Changing a nanobody against a DUF2693 domain protein

The surface the nanobody covers is a largely hydrophobic patch, flanked by charged side chains, where a helix, its neighboring loops, nearby strands and the end of the target chain meet. The target is a DUF2693 domain-containing protein from a Flavobacteriales bacterium, possibly just one domain of it. All structures and binding changes here come from prediction, and none was measured at the bench.

Target sequence: MNLVKETVAQMKGIPEEKELVEALQKAIFEITFNKLDGEERIMTCTKITDMIPEESRPKTDKKAKEGTVTVWDINAKGWRSFRYDRVTKAVPCIF

Starting nanobody: DVQLVESGGGVVQPGGSLRLSCVASGYDSRFDIMGWYRQAPGKEREKVAHIFSRGTAGYADSAKGRFTISRDESKNTVYLQMNSLRPEDTAAYYCRAASFSGREGYWGQGTLVTVSS

Co-folded model of the target and the binder:
Amino acid sequence: MNLVKETVAQMKGIPEEKELVEALQKAIFEITFNKLDGEERIMTCTKITDMIPEESRPKTDKKAKEGTVTVWDINAKGWRSFRYDRVTKAVPCIF
Amino acid sequence: DVQLVESGGGVVQPGGSLRLSCVASGYDSRFDIMGWYRQAPGKEREKVAHIFSRGTAGYADSAKGRFTISRDESKNTVYLQMNSLRPEDTAAYYCRAASFSGREGYWGQGTLVTVSS
Repeated sequence: MNLVKETVAQMKGIPEEKELVEALQKAIFEITFNKLDGEERIMTCTKITDMIPEESRPKTDKKAKEGTVTVWDINAKGWRSFRYDRVTKAVPCIF
Repeated sequence: DVQLVESGGGVVQPGGSLRLSCVASGYDSRFDIMGWYRQAPGKEREKVAHIFSRGTAGYADSAKGRFTISRDESKNTVYLQMNSLRPEDTAAYYCRAASFSGREGYWGQGTLVTVSS
């Protein structure tokens, strides 16, 4: 680990994008991210298949655009995407 | 059953340092996220720092630049190195650990840190 060098993600305790996607498949997260206008949004979300209504589950292996993460927004009951580089907090809801 | 046991608390002068340790034991004591919380008298418990199993760490604003969380997976232990301590850091410090599949995390019993001038 490079203790001298800091990144925005490292200072905020945000897992690497691949690790975050893998964790979302196992848990519900509270994700905080900034919208283009600078407003902060907090979303309770997951990629756990059993948490997604059967009729809403993905039917194909369509890949997300580079740098975006697609999740099920539990409160809005719909799919959402956010850019990884705009995430400011990513923690499991039970933590 | 899982147990988290903190150690390393004590009394220290302002500007001093302490290192807290938390050892996890019990069945399936591998955790996806571990962290430290604190509760000062009359205040709500607040997160101080967290660390994922692959080493990414995050800090509350009050801890940034002064505290360092780390973990040793071979010992199931998480540490909190606290430097430049201030009277405002006086609190009971609690270890917490959770797995992504779990519904609730586990808490330690706490270790007292007193920073007195």

Numbering is sequential along each chain, and residues belong to the binder unless marked as the target's. Initially, Ile33, Tyr37, Lys47, His50, Arg96 and Ala98 gather around target Phe95. CDR2 covers the target loop from Gly13 to Pro15, and Phe100 in CDR3 rests by the end of the helix. Each trial is compared with the parent, the best design so far.

Trial 1 changes arginine 96 to isoleucine, and predicted affinity falls. This CDR3 arginine hydrogen-bonds to the backbone of target Ile94 and lies against target Phe95. Isoleucine is shorter and has no side-chain donor, which may be why the variant cannot be placed reliably. Arg96 stays.

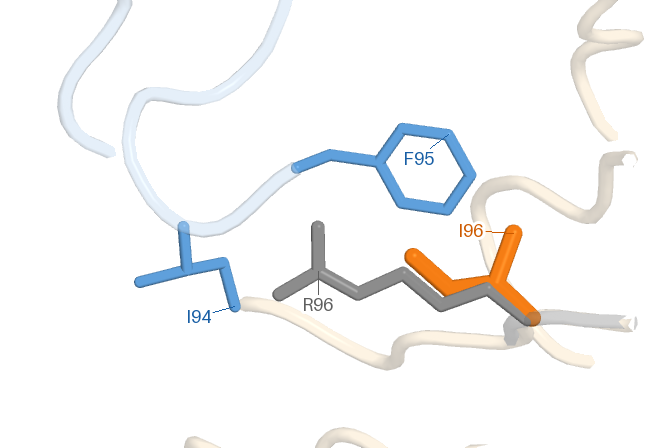
Arginine 96 to isoleucine, overlaid on the parent's pose near target Ile94 and Phe95, with the old side chain gray, the new one orange and target residues blue. Throughout, dashed lines are the polar contacts of just the one model drawn; the description keeps to bonds found in a majority of the models.

Trial 2 changes alanine 97 to lysine and serine 99 to isoleucine in CDR3. The modelled interface improves. Ser99 only grazes target Ile94, whereas Ile99 meets target Lys26, whose long aliphatic stem could suit it. Lys97 gives up alanine's faint touch on target Phe95 and finds no lasting partner. The binder also shifts: Ile33 moves from target Phe95 to Phe29, Tyr37's ring moves from target Phe95 to Ile94, His50 reaches target Pro92, and Ala57 loses its backbone bond with target Gly13. Neither change can be credited alone, and both pass into the new parent.

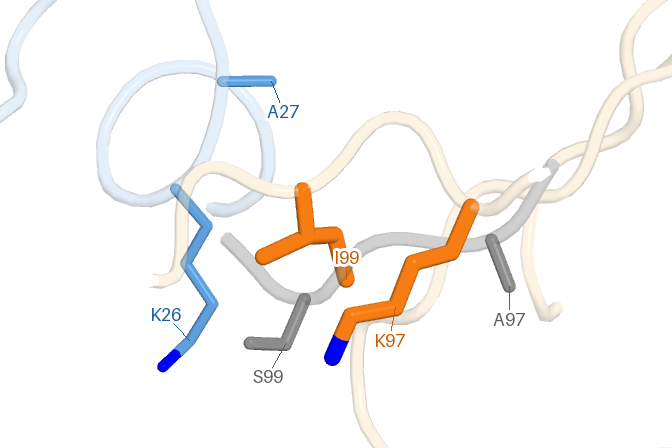
Serine 99 to isoleucine and alanine 97 to lysine near target Lys26 and Ala27, with the old binder laid onto the new pose.

In trial 3, glycine 58 to alanine and phenylalanine 100 to tyrosine make the modelled interaction stronger. Position 58 in CDR2 still only brushes target Gly13. In this pose, either ring at 100 lies against target Ile48, Met51 and Phe95, with a backbone hydrogen bond to target Lys26. The unchanged contacts leave the gain unexplained. Both changes are carried forward.

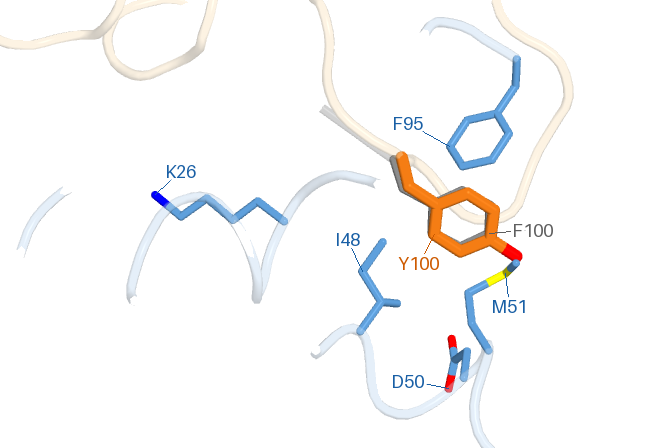
Phenylalanine 100 to tyrosine beside target Lys26, Ile48, Met51 and Phe95.

Trial 4, serine 53 to threonine with alanine 58 to valine, is predicted to diminish binding greatly. Ser53 in CDR2 hydrogen-bonds to target Glu19 through both backbone and side chain, and Ala58 skims target Gly13. Both replacements branch close to the backbone and could crowd the loop, but the variant has no dependable pose to show this. Both are dropped.

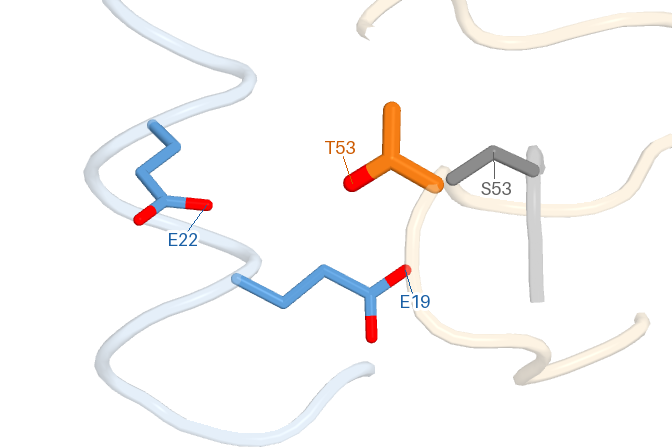
Serine 53 to threonine near target Glu19 and Glu22.

Trial 5 changes phenylalanine 52 to arginine and arginine 54 to tyrosine, and predicted affinity falls sharply. In the parent, Phe52 lies among target Pro15, Glu19, Ala23 and Phe29, while Arg54 forms a salt bridge with target Glu16 and contacts target Glu19. The pair puts charge on a mostly nonpolar spot and removes it from an acidic one. Either could hurt, though the variant's placement is uncertain. The parent stands.

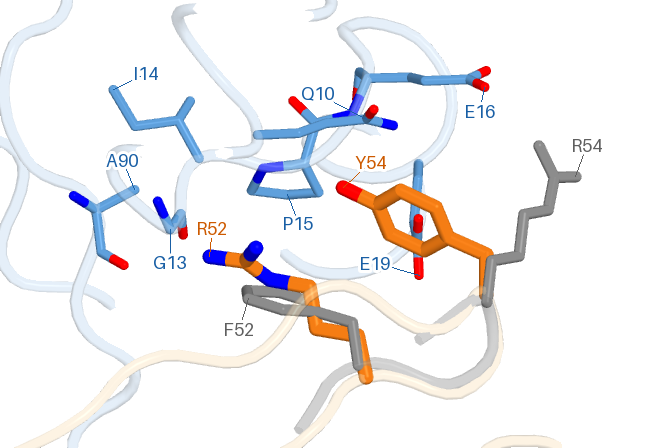
Phenylalanine 52 to arginine and arginine 54 to tyrosine, overlaid on the parent's pose near target Pro15, Glu16 and Glu19.

With arginine 96 to valine and tyrosine 100 to valine in trial 6, the modelled interface deteriorates. Val96 still reaches target Ile94, as arginine does. Val100, however, loses tyrosine's contacts with target Ile48, Met51 and Phe95 and merely grazes target Lys26. Phe52, Ala98 and Ile99 also lose contacts. The missing ring is a plausible cause, but it is not tested separately. Neither valine is kept.

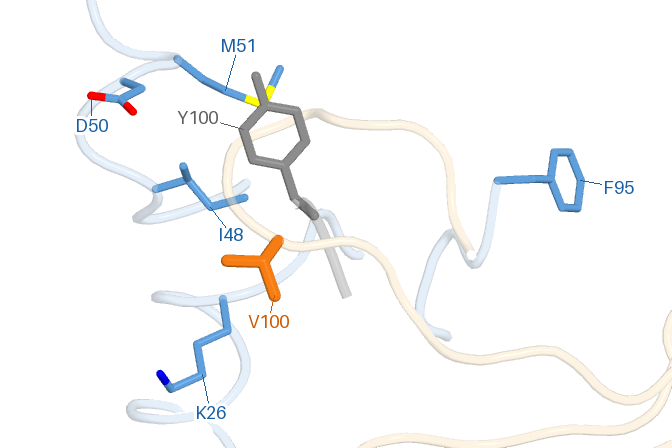
Tyrosine 100 to valine beside target Lys26, Ile48, Met51 and Phe95.

Trial 7 changes lysine 97 to valine, and the modelled interaction gets much stronger. Lysine has no consistent target partner, and valine only brushes target Phe95, so the effect is probably indirect: a compact, strand-favoring residue may support the base of CDR3. The binder shifts toward its starting arrangement. Ile33 and Tyr37 leave target Phe29 and Ile94 for Phe95, and Tyr37 hydrogen-bonds to that residue's backbone, while Lys47 loses a bond to the backbone of target Pro92. Tyr100 now lies on target Ala23, Lys26, Ala27, Phe29 and Pro92. This variant becomes the parent.

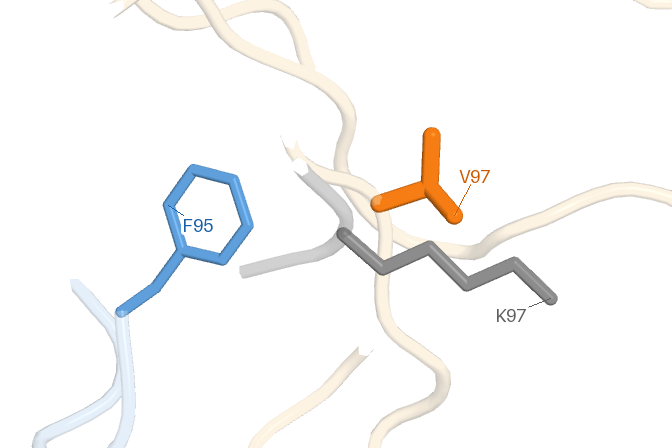
Lysine 97 to valine near target Phe95, with the old binder laid onto the new pose.

Trial 8 changes phenylalanine 52 to tyrosine. Predicted affinity falls steeply. Phe52 now sits against target Pro15 and Pro92, whose rings suit an aromatic face. The added hydroxyl may lack room or a polar partner there, although the variant yields no trustworthy pose. Phe52 remains.

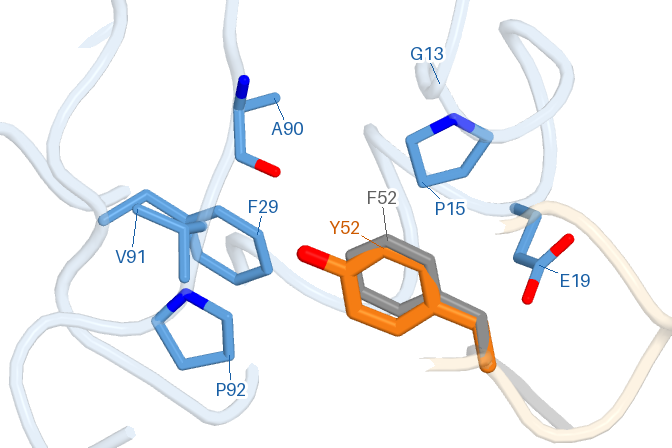
Phenylalanine 52 to tyrosine, overlaid on the parent's pose near target Pro15, Phe29 and Pro92.

Trial 9 pairs tyrosine 100 to phenylalanine with arginine 103 to asparagine, and the modelled interface deteriorates markedly. Phe100 keeps the same target neighbors as tyrosine. Asn103 in CDR3 makes fuller contact with target Ile94 than arginine does, and Arg54 gains a salt bridge with target Glu16. These contacts do not account for the loss, and the pair is discarded.

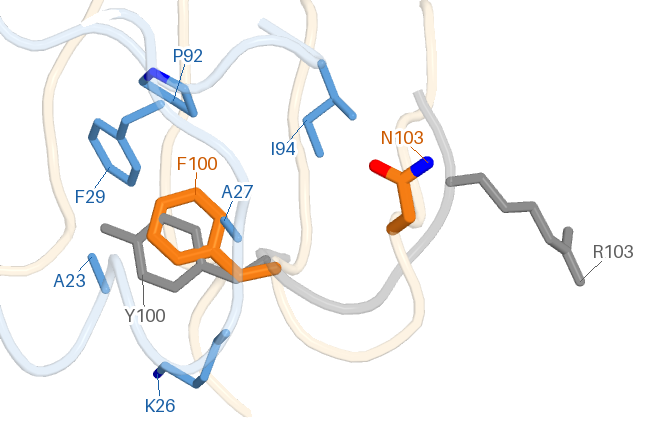
Tyrosine 100 to phenylalanine and arginine 103 to asparagine near target Lys26, Phe29, Pro92 and Ile94.

In trial 10, arginine 54 to histidine and tyrosine 100 to isoleucine are predicted to diminish binding severely. Arg54 lies along target Glu19, and Tyr100 spans the patch from target Ala23 to Pro92. Histidine is shorter and mostly neutral, and isoleucine lacks a broad flat face, so either may weaken the fit. No convincing complex emerges, and the parent is retained.

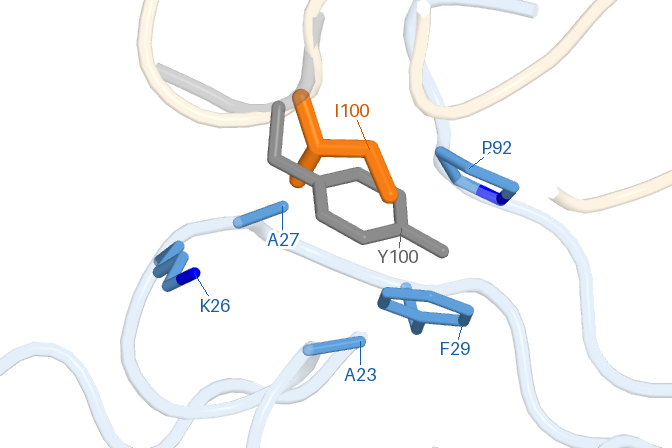
Tyrosine 100 to isoleucine, overlaid on the parent's pose near target Ala23, Lys26, Phe29 and Pro92.

Trial 11 changes isoleucine 33 to proline in CDR1, and the modelled interaction gets weaker. Ile33 touches target Pro92 and Phe95, whereas Pro33 meets target Glu30 and Val91 in a different pose. Proline's short reach and constrained backbone may disfavor the parent's arrangement. Ile33 stays.

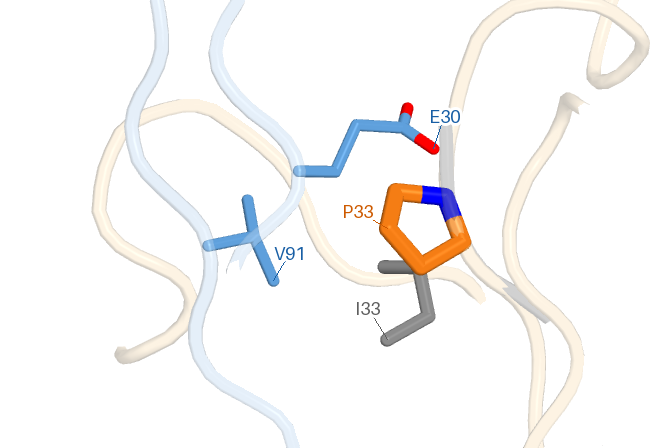
Isoleucine 33 to proline near target Glu30 and Val91, with the old binder laid onto the new pose.

Predicted affinity falls a long way in trial 12, which changes tyrosine 59 to phenylalanine and tyrosine 100 to arginine. Tyr59 in CDR2 has no regular contact with the target. Suspicion therefore rests more on Arg100, which would bring positive charge to a hydrophobic patch beside target Lys26. The pose is too uncertain to confirm that, and neither change survives.

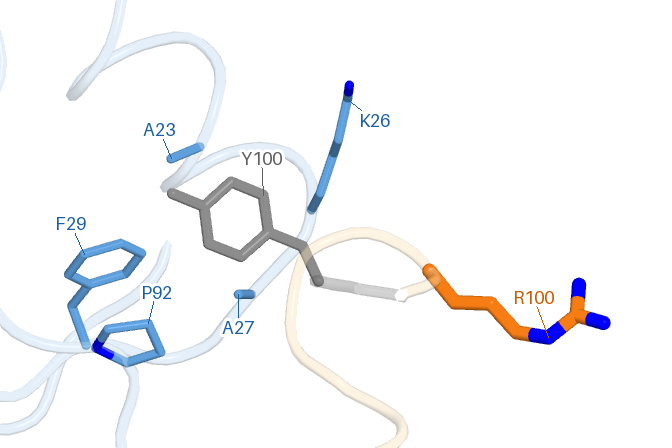
Tyrosine 100 to arginine, overlaid on the parent's pose near target Ala23, Lys26, Phe29 and Pro92.

Trial 13 changes alanine 58 to valine alone. The modelled interface deteriorates greatly. Alanine only skims target Gly13, yet the valine variant cannot be positioned with confidence. Since glycine and alanine are both accommodated, space or backbone shape probably limits this site. Valine may likewise have contributed to the loss in trial 4. Ala58 is kept.

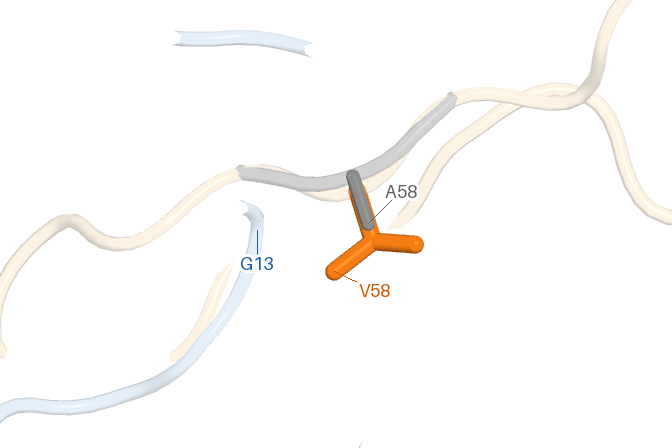
Alanine 58 to valine, overlaid on the parent's pose near target Gly13.

Trial 14, phenylalanine 31 to proline with tyrosine 100 to phenylalanine, is predicted to diminish binding. Neither residue at 31 in CDR1 holds onto the target, and Phe100 keeps tyrosine's contacts, but Tyr37's ring loses target Phe95. Together with trials 3 and 9, this suggests a preference for tyrosine at 100, though each comparison includes another change. The parent is unchanged.

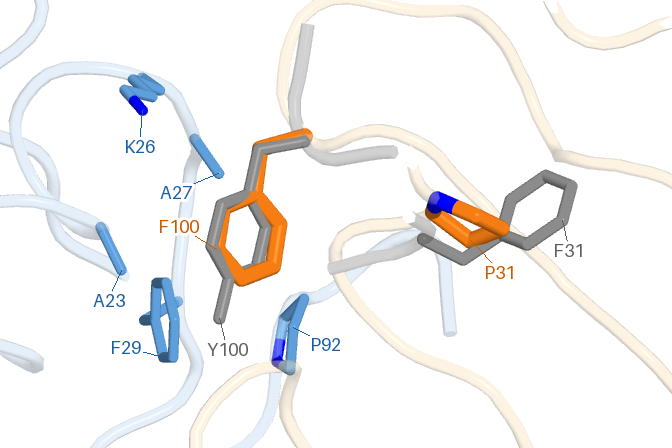
Tyrosine 100 to phenylalanine and phenylalanine 31 to proline, with target Ala23, Lys26, Phe29 and Pro92.

Trial 15 changes phenylalanine 52 to tryptophan and tyrosine 59 to arginine, and the modelled interaction gets far weaker. Trp52 retains target Pro15 and Pro92 and adds Phe29, while position 59 stays out of steady reach of the target. The contacts give no clear reason for the loss, although a tight site at 52 would also fit the tyrosine and arginine results. Both changes are set aside.

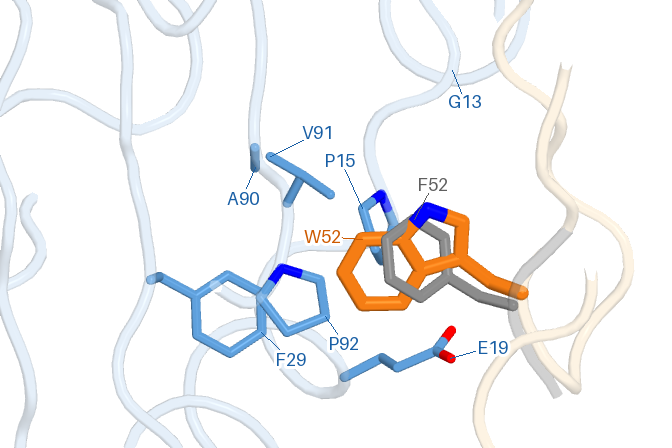
Phenylalanine 52 to tryptophan near target Pro15, Phe29 and Pro92.

Trial 16 changes threonine 56 to histidine in CDR2, and predicted affinity falls. Histidine keeps threonine's contacts with target Gly13, Ile14 and Pro15 and extends to target Ala9 and Gln10. Ala57 also regains its backbone bond with target Gly13. The broader contact does not explain the decline, and Thr56 stays.

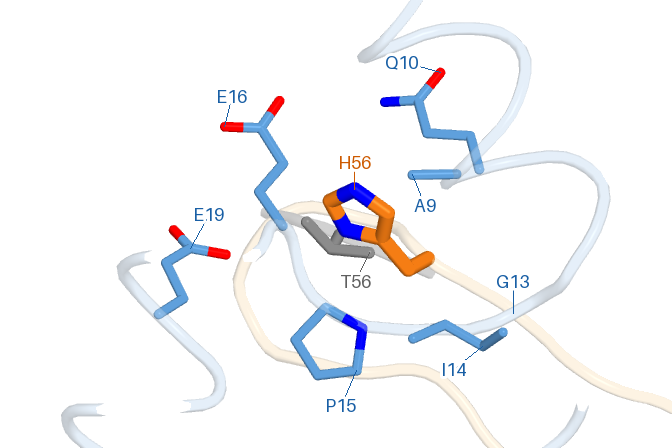
Threonine 56 to histidine near target Ala9, Gln10, Gly13, Ile14 and Pro15.

The best design is the one from trial 7, carrying glycine 58 to alanine, alanine 97 to valine, serine 99 to isoleucine and phenylalanine 100 to tyrosine. Its interface is confidently modelled, and its predicted binding is far stronger than the starting nanobody's.

Final nanobody: DVQLVESGGGVVQPGGSLRLSCVASGYDSRFDIMGWYRQAPGKEREKVAHIFSRGTAAYADSAKGRFTISRDESKNTVYLQMNSLRPEDTAAYYCRVAIYSGREGYWGQGTLVTVSS

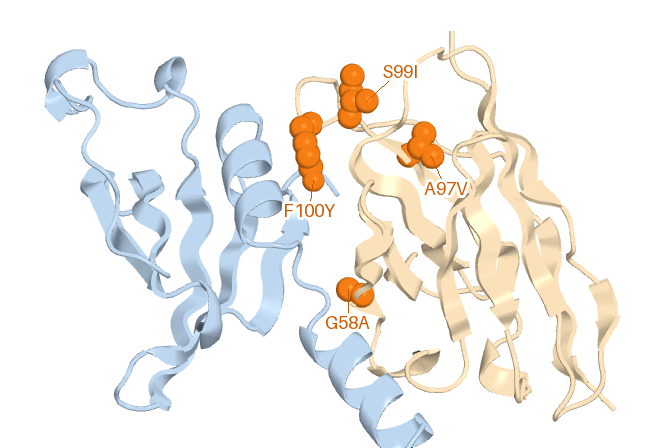
The final complex, with the target pale blue, the binder pale orange and side chains that differ from the start as orange spheres.

The predictions favor a binder that surrounds target Phe95 with Ile33, Tyr37, Lys47, His50, Arg96 and Ala98, with Tyr37, Lys47 and Arg96 donating hydrogen bonds to the backbone at the target chain's end. They favor phenylalanine at 52 against target Pro15 and Pro92, and an aromatic ring at 100, probably tyrosine, across target Ala23, Lys26, Ala27, Phe29 and Pro92. In CDR2, they favor modestly sized threonine at 56 on the target loop and a small residue at 58, while every variant replacing Arg54 beside target Glu19 fares worse, always with a second change. At 97, valine is strongly preferred to lysine despite little direct contact. The predictions argue against proline at 33, tyrosine at 52, histidine at 56, valine at 58 and isoleucine at 96, and, less certainly, against charge or extra bulk at 52 and losing the ring at 100.